Engineer: What surface of the target does this minibinder cover?

Analyst: The target is a GYD domain-containing protein from Hyphomicrobiales. The binder lays two helices and a loop across a mostly helical face, where small and hydrophobic side chains sit among polar ones, and it also reaches a strand. All structures and changes in binding here come from computation, with nothing measured.

Engineer: The target sequence is MSKYLITGTTTPEFASAMLSKPQNRFDVAKPFFDQVGVEIIEIFYTSGSAPNMFMICSGDSDAKVEALTNITYATGTYRDLSWSRIYSAQEYKEMFEYGHKIMDGYVSALAASEG

The starting binder, our initial reference, is QRRFSAAEKREMLEIYARATKAALDRLAKLEKELGDASGDDDEAKRPRIRFKIRRLRAAISSWEDWMDSLREELAQ

Here is the predicted structure of the unmutated complex.
């Protein structure tokens, strides 16, 4: 299972819809995300800044998260919407440990061009 | 740049199809609601319902375009 951060900026249409019928977006979105196999862990909103929506979710497929992001974006409720995999501090350290182990074998484009 | 295998593309296609099916059901309900809206008290409702229908149709069209694109890729 991987963790994902979905980041977006809500539109005025989103704000209008929420004012007209206030809803907890976690509760409303959860059934479809669960059906797809992506668990919503948290949704956060900020006031007065962009991006202003951050969702942390868990899943086993980048494609599922891509599809969910595209589905959401096409509804016109976000001006921008994207996702990234996110890693714990320990996982991030482990990525650098692998790089450290193999880095002496890499020949940079600059070094490769010196003739 | 994100690249997906054929199996992943089939998975995405299924997910888009689910979203489209649910949205078509919701669209039918909105169209019925618009047709039922009448009288002076309903005058402000009709523009709001029409706006919802327009946005939902646009989303469905986008999903159908993406599904068509995926089907073409999978057929290659």
């Amino acid at each position: 299972m991987s963790k994902y951060l979905i980041t977006g900026t809500t539109t005025p249409e989103f704000a209008s819809a929420m004012l007209s019928k206030p809803q907890n977006r976690f509760d409303v979105a959860k059934p479809f995300f669960d059906q797809v196999g992506v668990e919503i862990i948290e949704i956060f909103y900020t006031s007065g800044s962009a991006p202003n929506m951050f969702m942390i979710c868990s899943g086993d497929s980048d494609a599922k998260v891509e599809a969910l992001t595209n589905i959401t974006y096409a509804t016109g409720t976000y001006r921008d919407l994207s996702w990234s995999r996110i890693y714990s501090a320990q996982e991030y350290k482990e990525m650098f440990e692998y790089g450290h182990k193999i880095m002496d074998g890499y020949v940079s484009a600059l070094a490769a061009s010196e003739g | 740049q994100r690249r997906f295998s054929a199996a992943e593309k089939r998975e995405m296609l299924e997910i888009y199809a689910r979203a489209t099916k649910a949205a078509l059901d919701r669209l039918a309900k909105l169209e019925k609601e618009l047709g039922d809206a009448s009288g002076d008290d309903d005058e402000a409702k009709r523009p709001r319902i029409r706006f919802k229908i327009r946005r939902l149709r646009a989303a469905i069209s986008s999903w159908e375009d993406w599904m068509d694109s995926l089907r073409e890729e999978l057929a290659q």

What happens with R2K, F4P, I15L and R18N in the binder?

Analyst: That variant is predicted to bind far more weakly. In the reference's loop, R2 lies against target W83 and hydrogen-bonds to its backbone, while F4 covers target D62, A63 and E66. On helix 1, I15 meets target V36, K64 and A67, and R18 reaches target F32 and the Q35 backbone. The variant has no reliable placement, so the loss cannot be traced to one change.

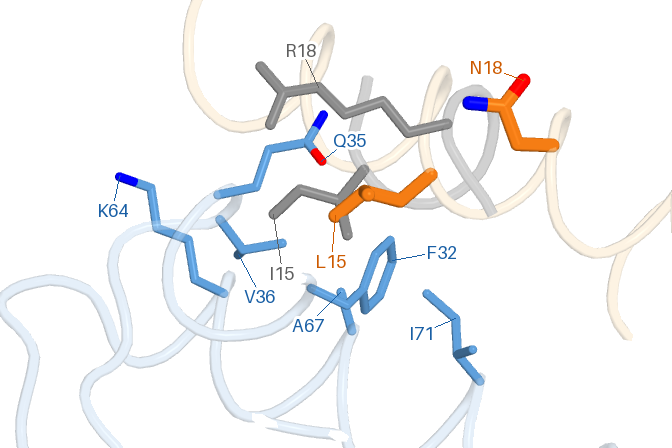
I15L and R18N near target F32, Q35, V36, K64 and A67, with old side chains gray, new ones orange and target residues blue. Dashes in these pictures mark polar contacts in a single prediction; the description keeps to bonds found in a majority of the models.

Engineer: How about E8S, E11D and R55Y?

Analyst: Predicted binding is weaker. Binder E8 rests on target A63, E11 hydrogen-bonds to target S61, and R55, on helix 2, bonds to the target's G76 backbone. Their replacements only graze target A63, K64 and T75, respectively. The lost hydrogen bonds are a plausible cause, though neither is tested separately.

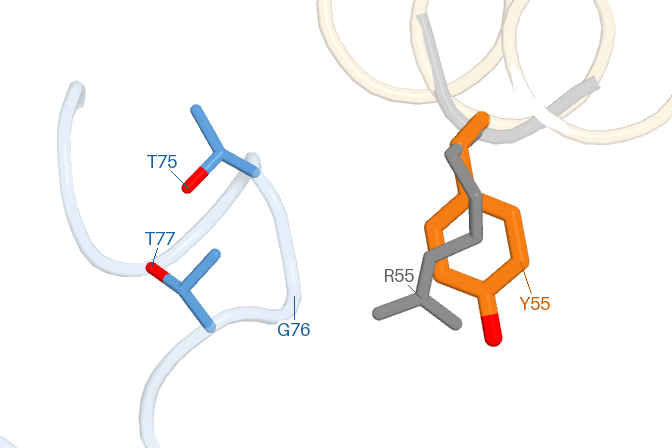
R55Y beside target T75, G76 and T77.

Engineer: And Y16K alone?

Analyst: It is predicted to bind much more weakly. Binder Y16, on helix 1, spreads over target A67, N70 and I71 and hydrogen-bonds to N70. With lysine, no dependable complex emerges. A flexible, charged chain is probably a poor substitute for a broad ring on this partly hydrophobic patch.

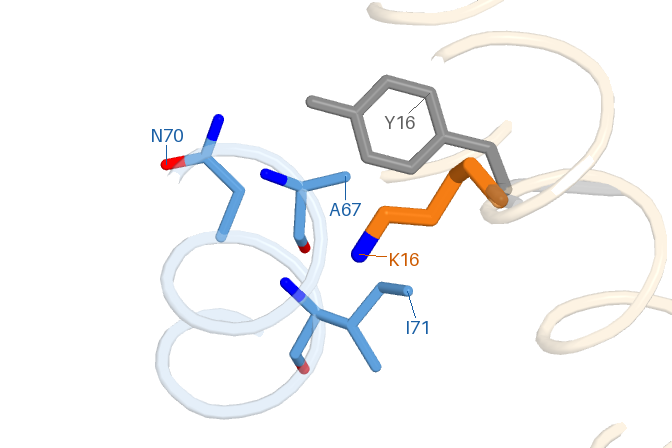
Y16K laid onto the reference pose, with target A67, N70 and I71.

Engineer: What do E8D, A22K and F51L do?

Analyst: Together they are predicted to bind more tightly, and this variant becomes the reference. Binder D8 keeps the contact with target A63, while L51 gives up the phenylalanine's contact with target E13. On helix 1, A22 has no steady partner, but K22 reaches target F32 and hydrogen-bonds to Q35. Lysine's hydrocarbon stem and polar tip suit that pair, which may explain the gain, although no change is isolated.

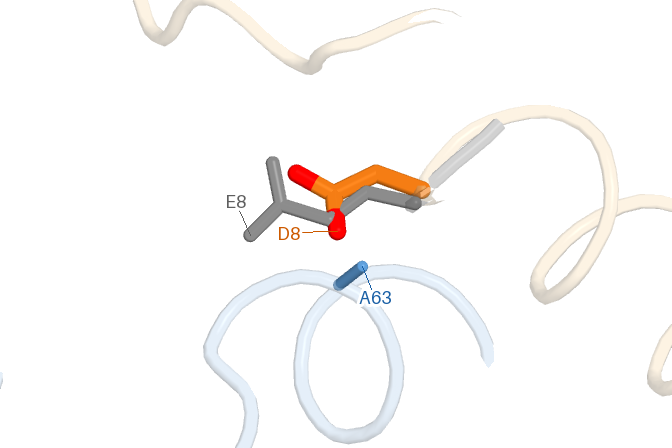
E8D next to target A63.

Engineer: From there, what about D8Y, R18T, R55Y and W66K?

Analyst: The prediction is far weaker binding. In this reference, binder D8 touches target A63 and R18 meets target F32 and Q35, while on helix 2, R55 lies against target E13 and W66 against target N70. The variant's position is too uncertain to show which contacts fail.

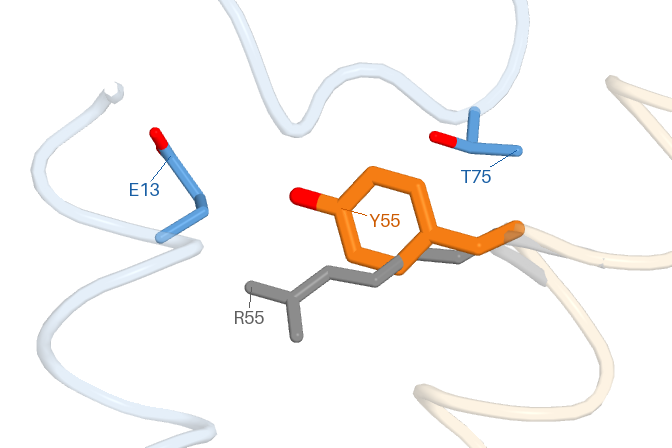
R55Y overlaid on the reference pose, near target E13 and T75.

Engineer: What does A19G do?

Analyst: It is predicted to bind more weakly, so alanine stays. Binder A19, on helix 1, sets its methyl group against target I71, whereas glycine only brushes target F32. Losing that small hydrophobic contact probably matters, and glycine also tends to destabilize helices.

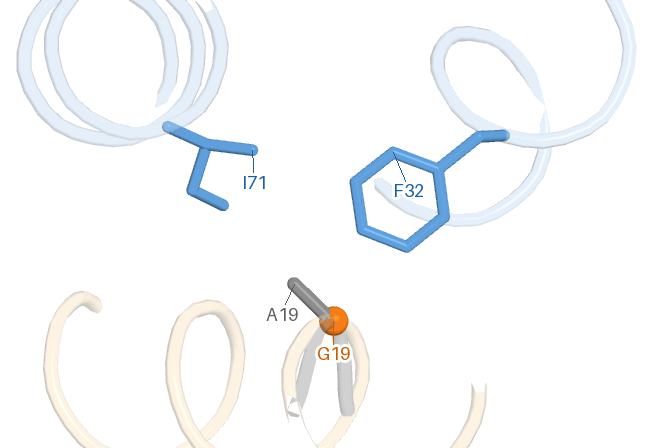
A19G with target F32 and I71.

Engineer: Suppose we combine F4W, I15S, A19L and W66F.

Analyst: Binding is predicted to be much weaker, with no trustworthy pose. The changes enlarge binder F4 over target D62, A63 and E66, and A19 against target I71. They also shrink I15 beside target V36 and W66 beside target N70. Crowding and lost hydrophobic contact are both possible.

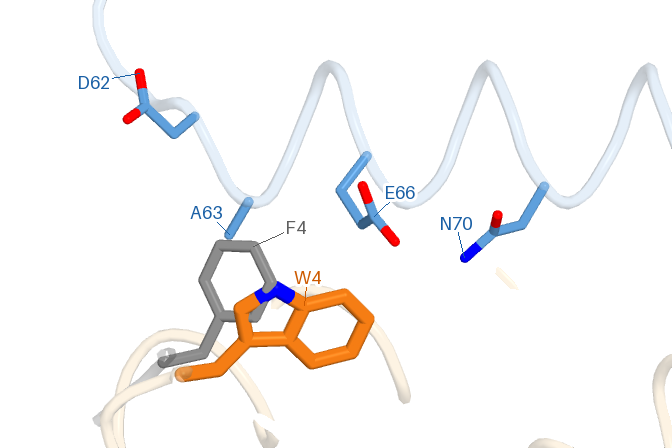
F4W placed on the reference pose, beside target D62, A63, E66 and N70.

Engineer: And F4V by itself?

Analyst: This variant is predicted to bind far more weakly. The ring of binder F4 spans target D62, A63 and E66, and with valine the binder has no convincing placement. A short, branched side chain likely cannot cover that stretch from the loop, so hydrophobicity alone seems insufficient.

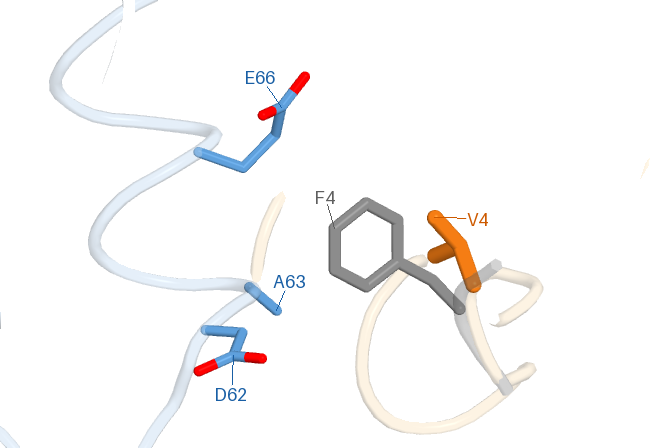
F4V superimposed on the reference pose, with target D62, A63 and E66.

Engineer: How does R18Y fare?

Analyst: Predicted binding is about the same, and the reference keeps arginine. Binder Y18 lies against target F32 and Q35 but lacks arginine's hydrogen bond to the Q35 backbone, and binder K22 loses touch with F32. Gains and losses may cancel, and the position does not appear to need a positive charge.

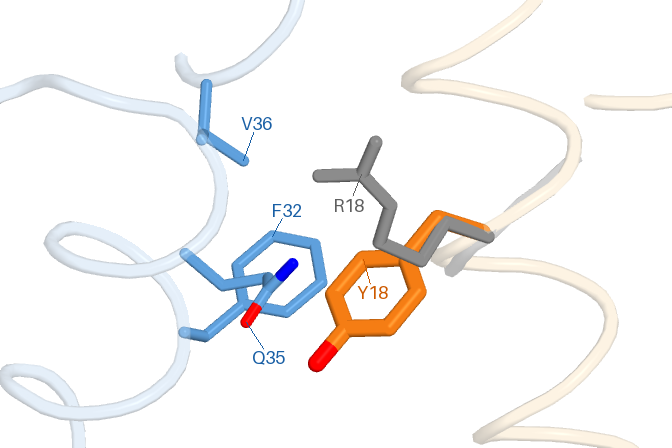
R18Y near target F32, Q35 and V36.

Engineer: What about M12R?

Analyst: The binder is predicted to bind much more weakly. Its M12, on helix 1, nestles against target A63, E66 and A67, while the arginine variant yields no reliable arrangement. Although E66 offers an opposite charge, a site flanked by alanines probably suits a nonpolar side chain better.

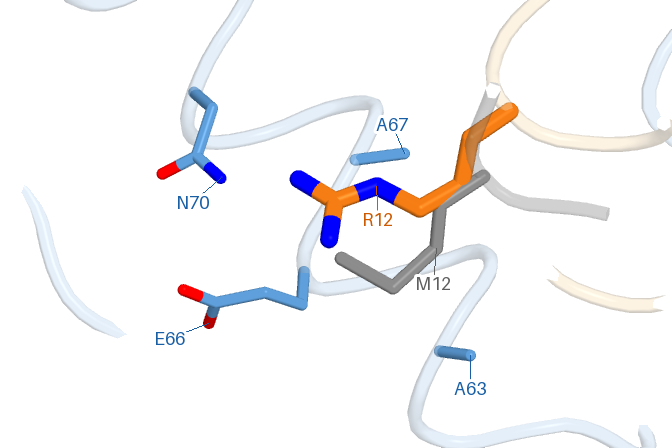
M12R among target A63, E66, A67 and N70.

Engineer: And E11R?

Analyst: Far weaker binding is predicted. In the reference, binder E11 on helix 1 hydrogen-bonds to target S61 and forms a salt bridge with target K64. Arginine would put a positive charge beside that lysine. Repulsion is a reasonable inference, but the variant's pose is too doubtful to confirm it.

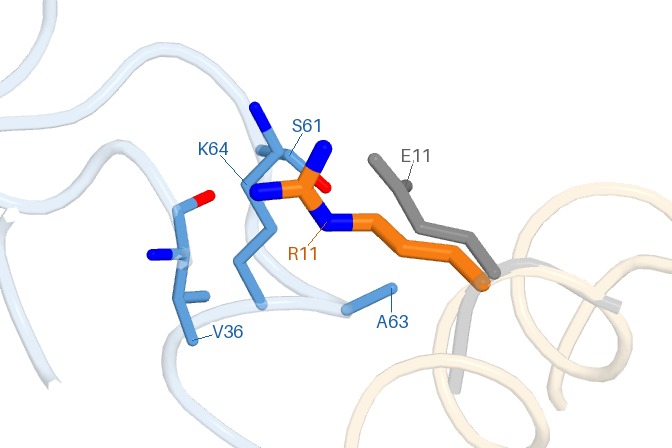
E11R laid onto the reference pose, near target S61, A63 and K64.

Engineer: What comes of D8L, R18E, A19V and R55L?

Analyst: They are predicted to weaken binding greatly. They alter the binder's contacts with target A63, with F32 and Q35, with I71 and with E13, respectively. Valine might crowd the spot alanine fills, and leucine removes a positive charge near E13, but without a credible complex these remain guesses.

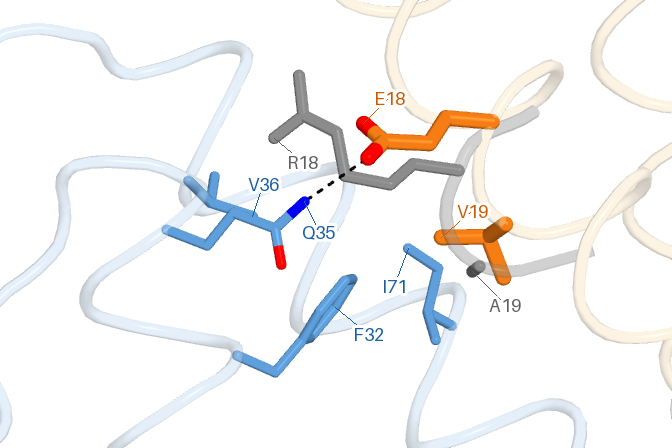
A19V and R18E with target F32, Q35, V36 and I71.

Engineer: And E11F, I15Q and Y16I together?

Analyst: That combination is predicted to bind far more weakly. It removes the binder's acid beside target S61 and K64, puts a polar group where I15 meets target V36 and A67, and takes the ring and hydroxyl away from target N70. Any of these could contribute, and the new contacts cannot be placed with confidence.

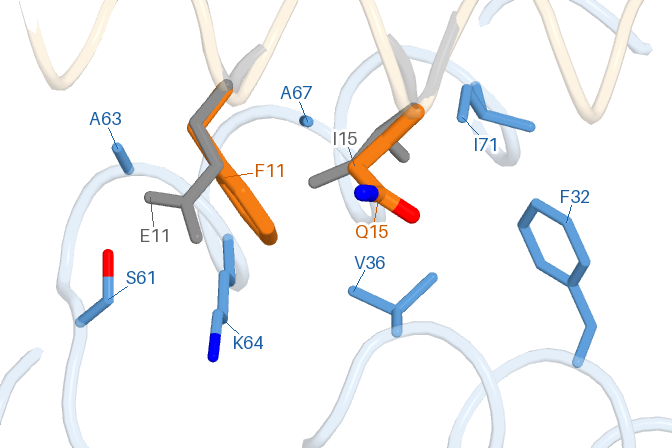
I15Q and E11F overlaid on the reference pose, near target V36, S61, K64 and A67.

Engineer: What about R18L, R48Y, L56T and W66Y?

Analyst: This variant is predicted to bind more tightly and takes over as the reference. Binder L18 lies against target F32 and Q35, without arginine's hydrogen bond. On helix 2, Y66 keeps tryptophan's contact with target N70, Y48 skims target S20 where arginine has no steady partner, and position 56 stays out of regular contact. Leucine beside a phenylalanine is a sensible hydrophobic match, but the credit belongs to the whole set.

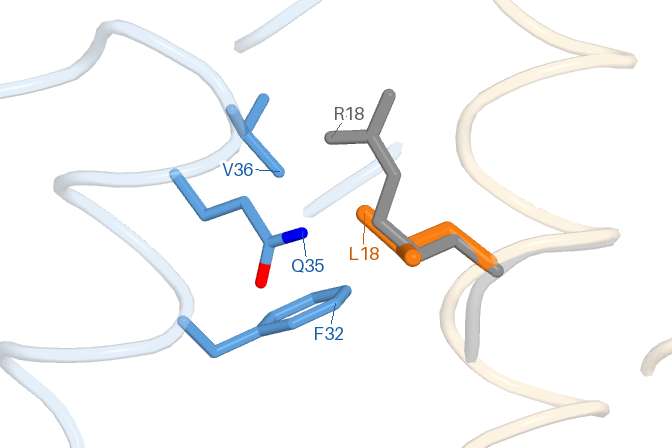
R18L beside target F32, Q35 and V36.

Engineer: What if L18K follows?

Analyst: It is predicted to bind more weakly, so leucine remains. Binder K18 still meets target F32 but no longer Q35, and binder A59 loses its contact with target T75. Since arginine and tyrosine fare alike here, how well the side chain fits against both F32 and Q35 may matter more than its charge.

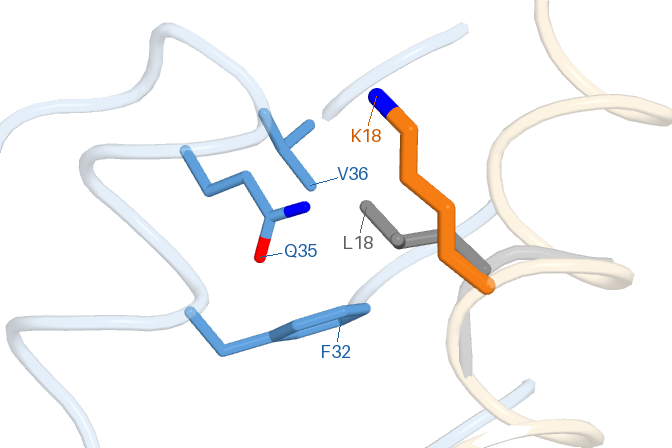
L18K with target F32, Q35 and V36.

Engineer: How does W63Y do?

Analyst: Tighter binding is predicted, making this the new reference. On helix 2, binder W63 rests on target I71 and hydrogen-bonds to its backbone. Tyrosine does both and also contacts target A74, so the smaller ring may fit this spot better. The gain comes even though binder M12 loses contact with target A67, and binder A59 eases away from target T75.

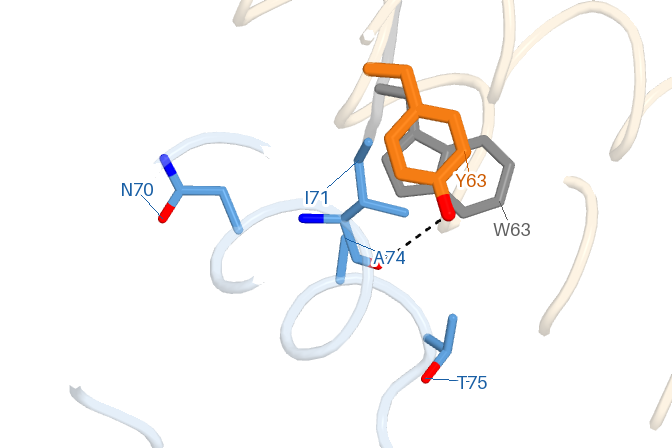
W63Y near target N70, I71, A74 and T75.

Engineer: And R2Y, D8F, L18F and A59V?

Analyst: The variant is predicted to bind much more weakly. Aromatic rings replace binder R2 at target W83, D8 at target A63, and L18 at target F32 and Q35. Valine adds bulk where A59 lightly touches target A74 and T75. No dependable pose results, and the old contacts do not reveal the cause.

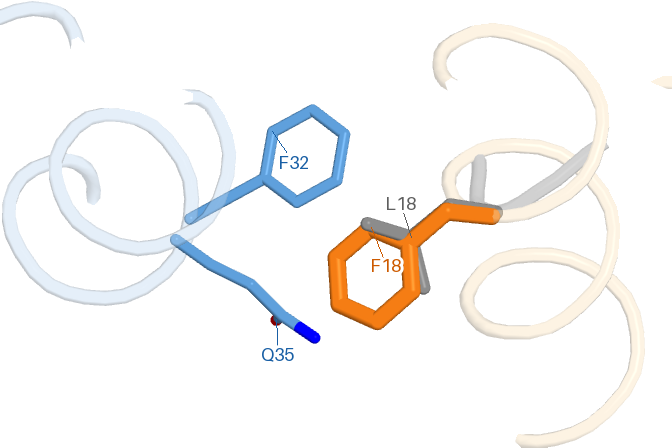
L18F placed on the reference pose, beside target F32 and Q35.

Engineer: What about R2Y, Y16Q, A19L and Y66T?

Analyst: Predicted binding is far weaker, and the binder's placement is uncertain. Both binder tyrosines that meet target N70 are gone, A19 grows beside target I71, and R2 is replaced at target W83. The result is consistent with Y16K in suggesting that the ring at 16 matters, but the other changes could contribute too.

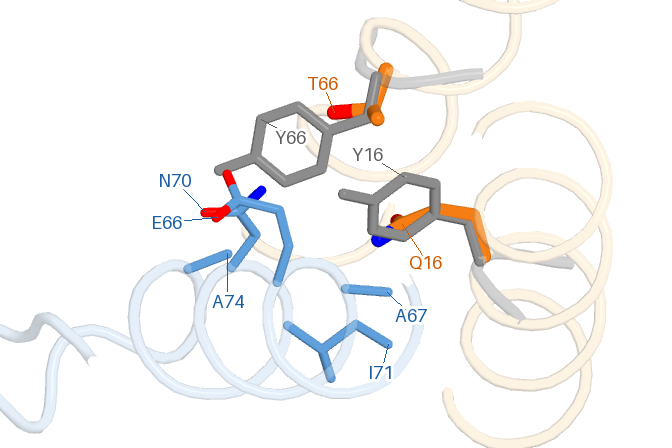
Y16Q and Y66T superimposed on the reference pose, with target E66, A67, N70, I71 and A74.

Engineer: What do I49D, K52M and D68P do?

Analyst: They are predicted to make binding weaker, so the reference stands. None of these helix 2 positions touches the target steadily, before or after. Binder Y48 even gains contact with target S20, and A59 with target T75, so the contacts do not explain the loss. Proline may disturb the helix.

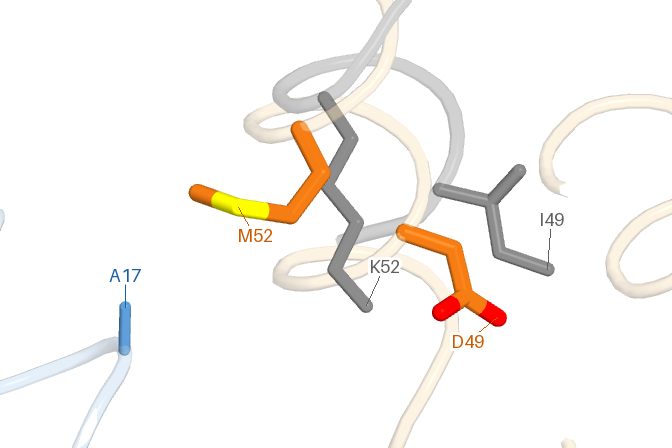
K52M and I49D, shown with target A17.

Engineer: Which design comes out best overall?

Analyst: The W63Y variant, which is predicted to bind far more tightly than the start and has a confidently modelled interface. It carries E8D, R18L, A22K, R48Y, F51L, L56T, W63Y and W66Y.

Its sequence is QRRFSAADKREMLEIYALATKKALDRLAKLEKELGDASGDDDEAKRPYIRLKIRRTRAAISSYEDYMDSLREELAQ

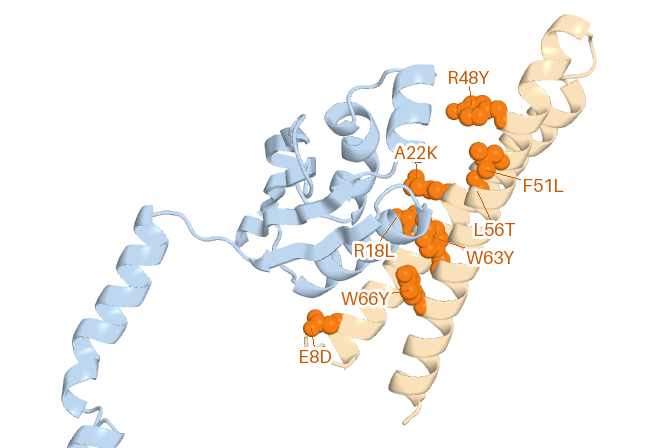
The whole final complex, with the target pale blue, the binder pale orange and side chains that differ from the start as orange spheres.

Engineer: So what does this target want from a binder?

Analyst: The predictions favor a hydrophobic core of contacts along the target helix running from D62 to T75. Single changes support the binder's aromatic F4 and nonpolar M12 near target A63 and E66, Y16 over target A67, N70 and I71, and A19 against I71. They also favor tyrosine over tryptophan at binder 63, beside target I71 and A74, an acidic E11 facing target S61 and K64, and leucine over lysine at binder 18, against target F32 and Q35.

The binder's R2 at target W83, D8 at A63, I15 at V36, K22 at F32 and Q35, R55 at E13 and Y66 at N70 complete the modelled interface, though none is tested alone. The predictions argue against a positive charge at binder 11, 12 or 16, valine at 4 and glycine at 19 and, less certainly, against larger side chains at 19 or proline within helix 2.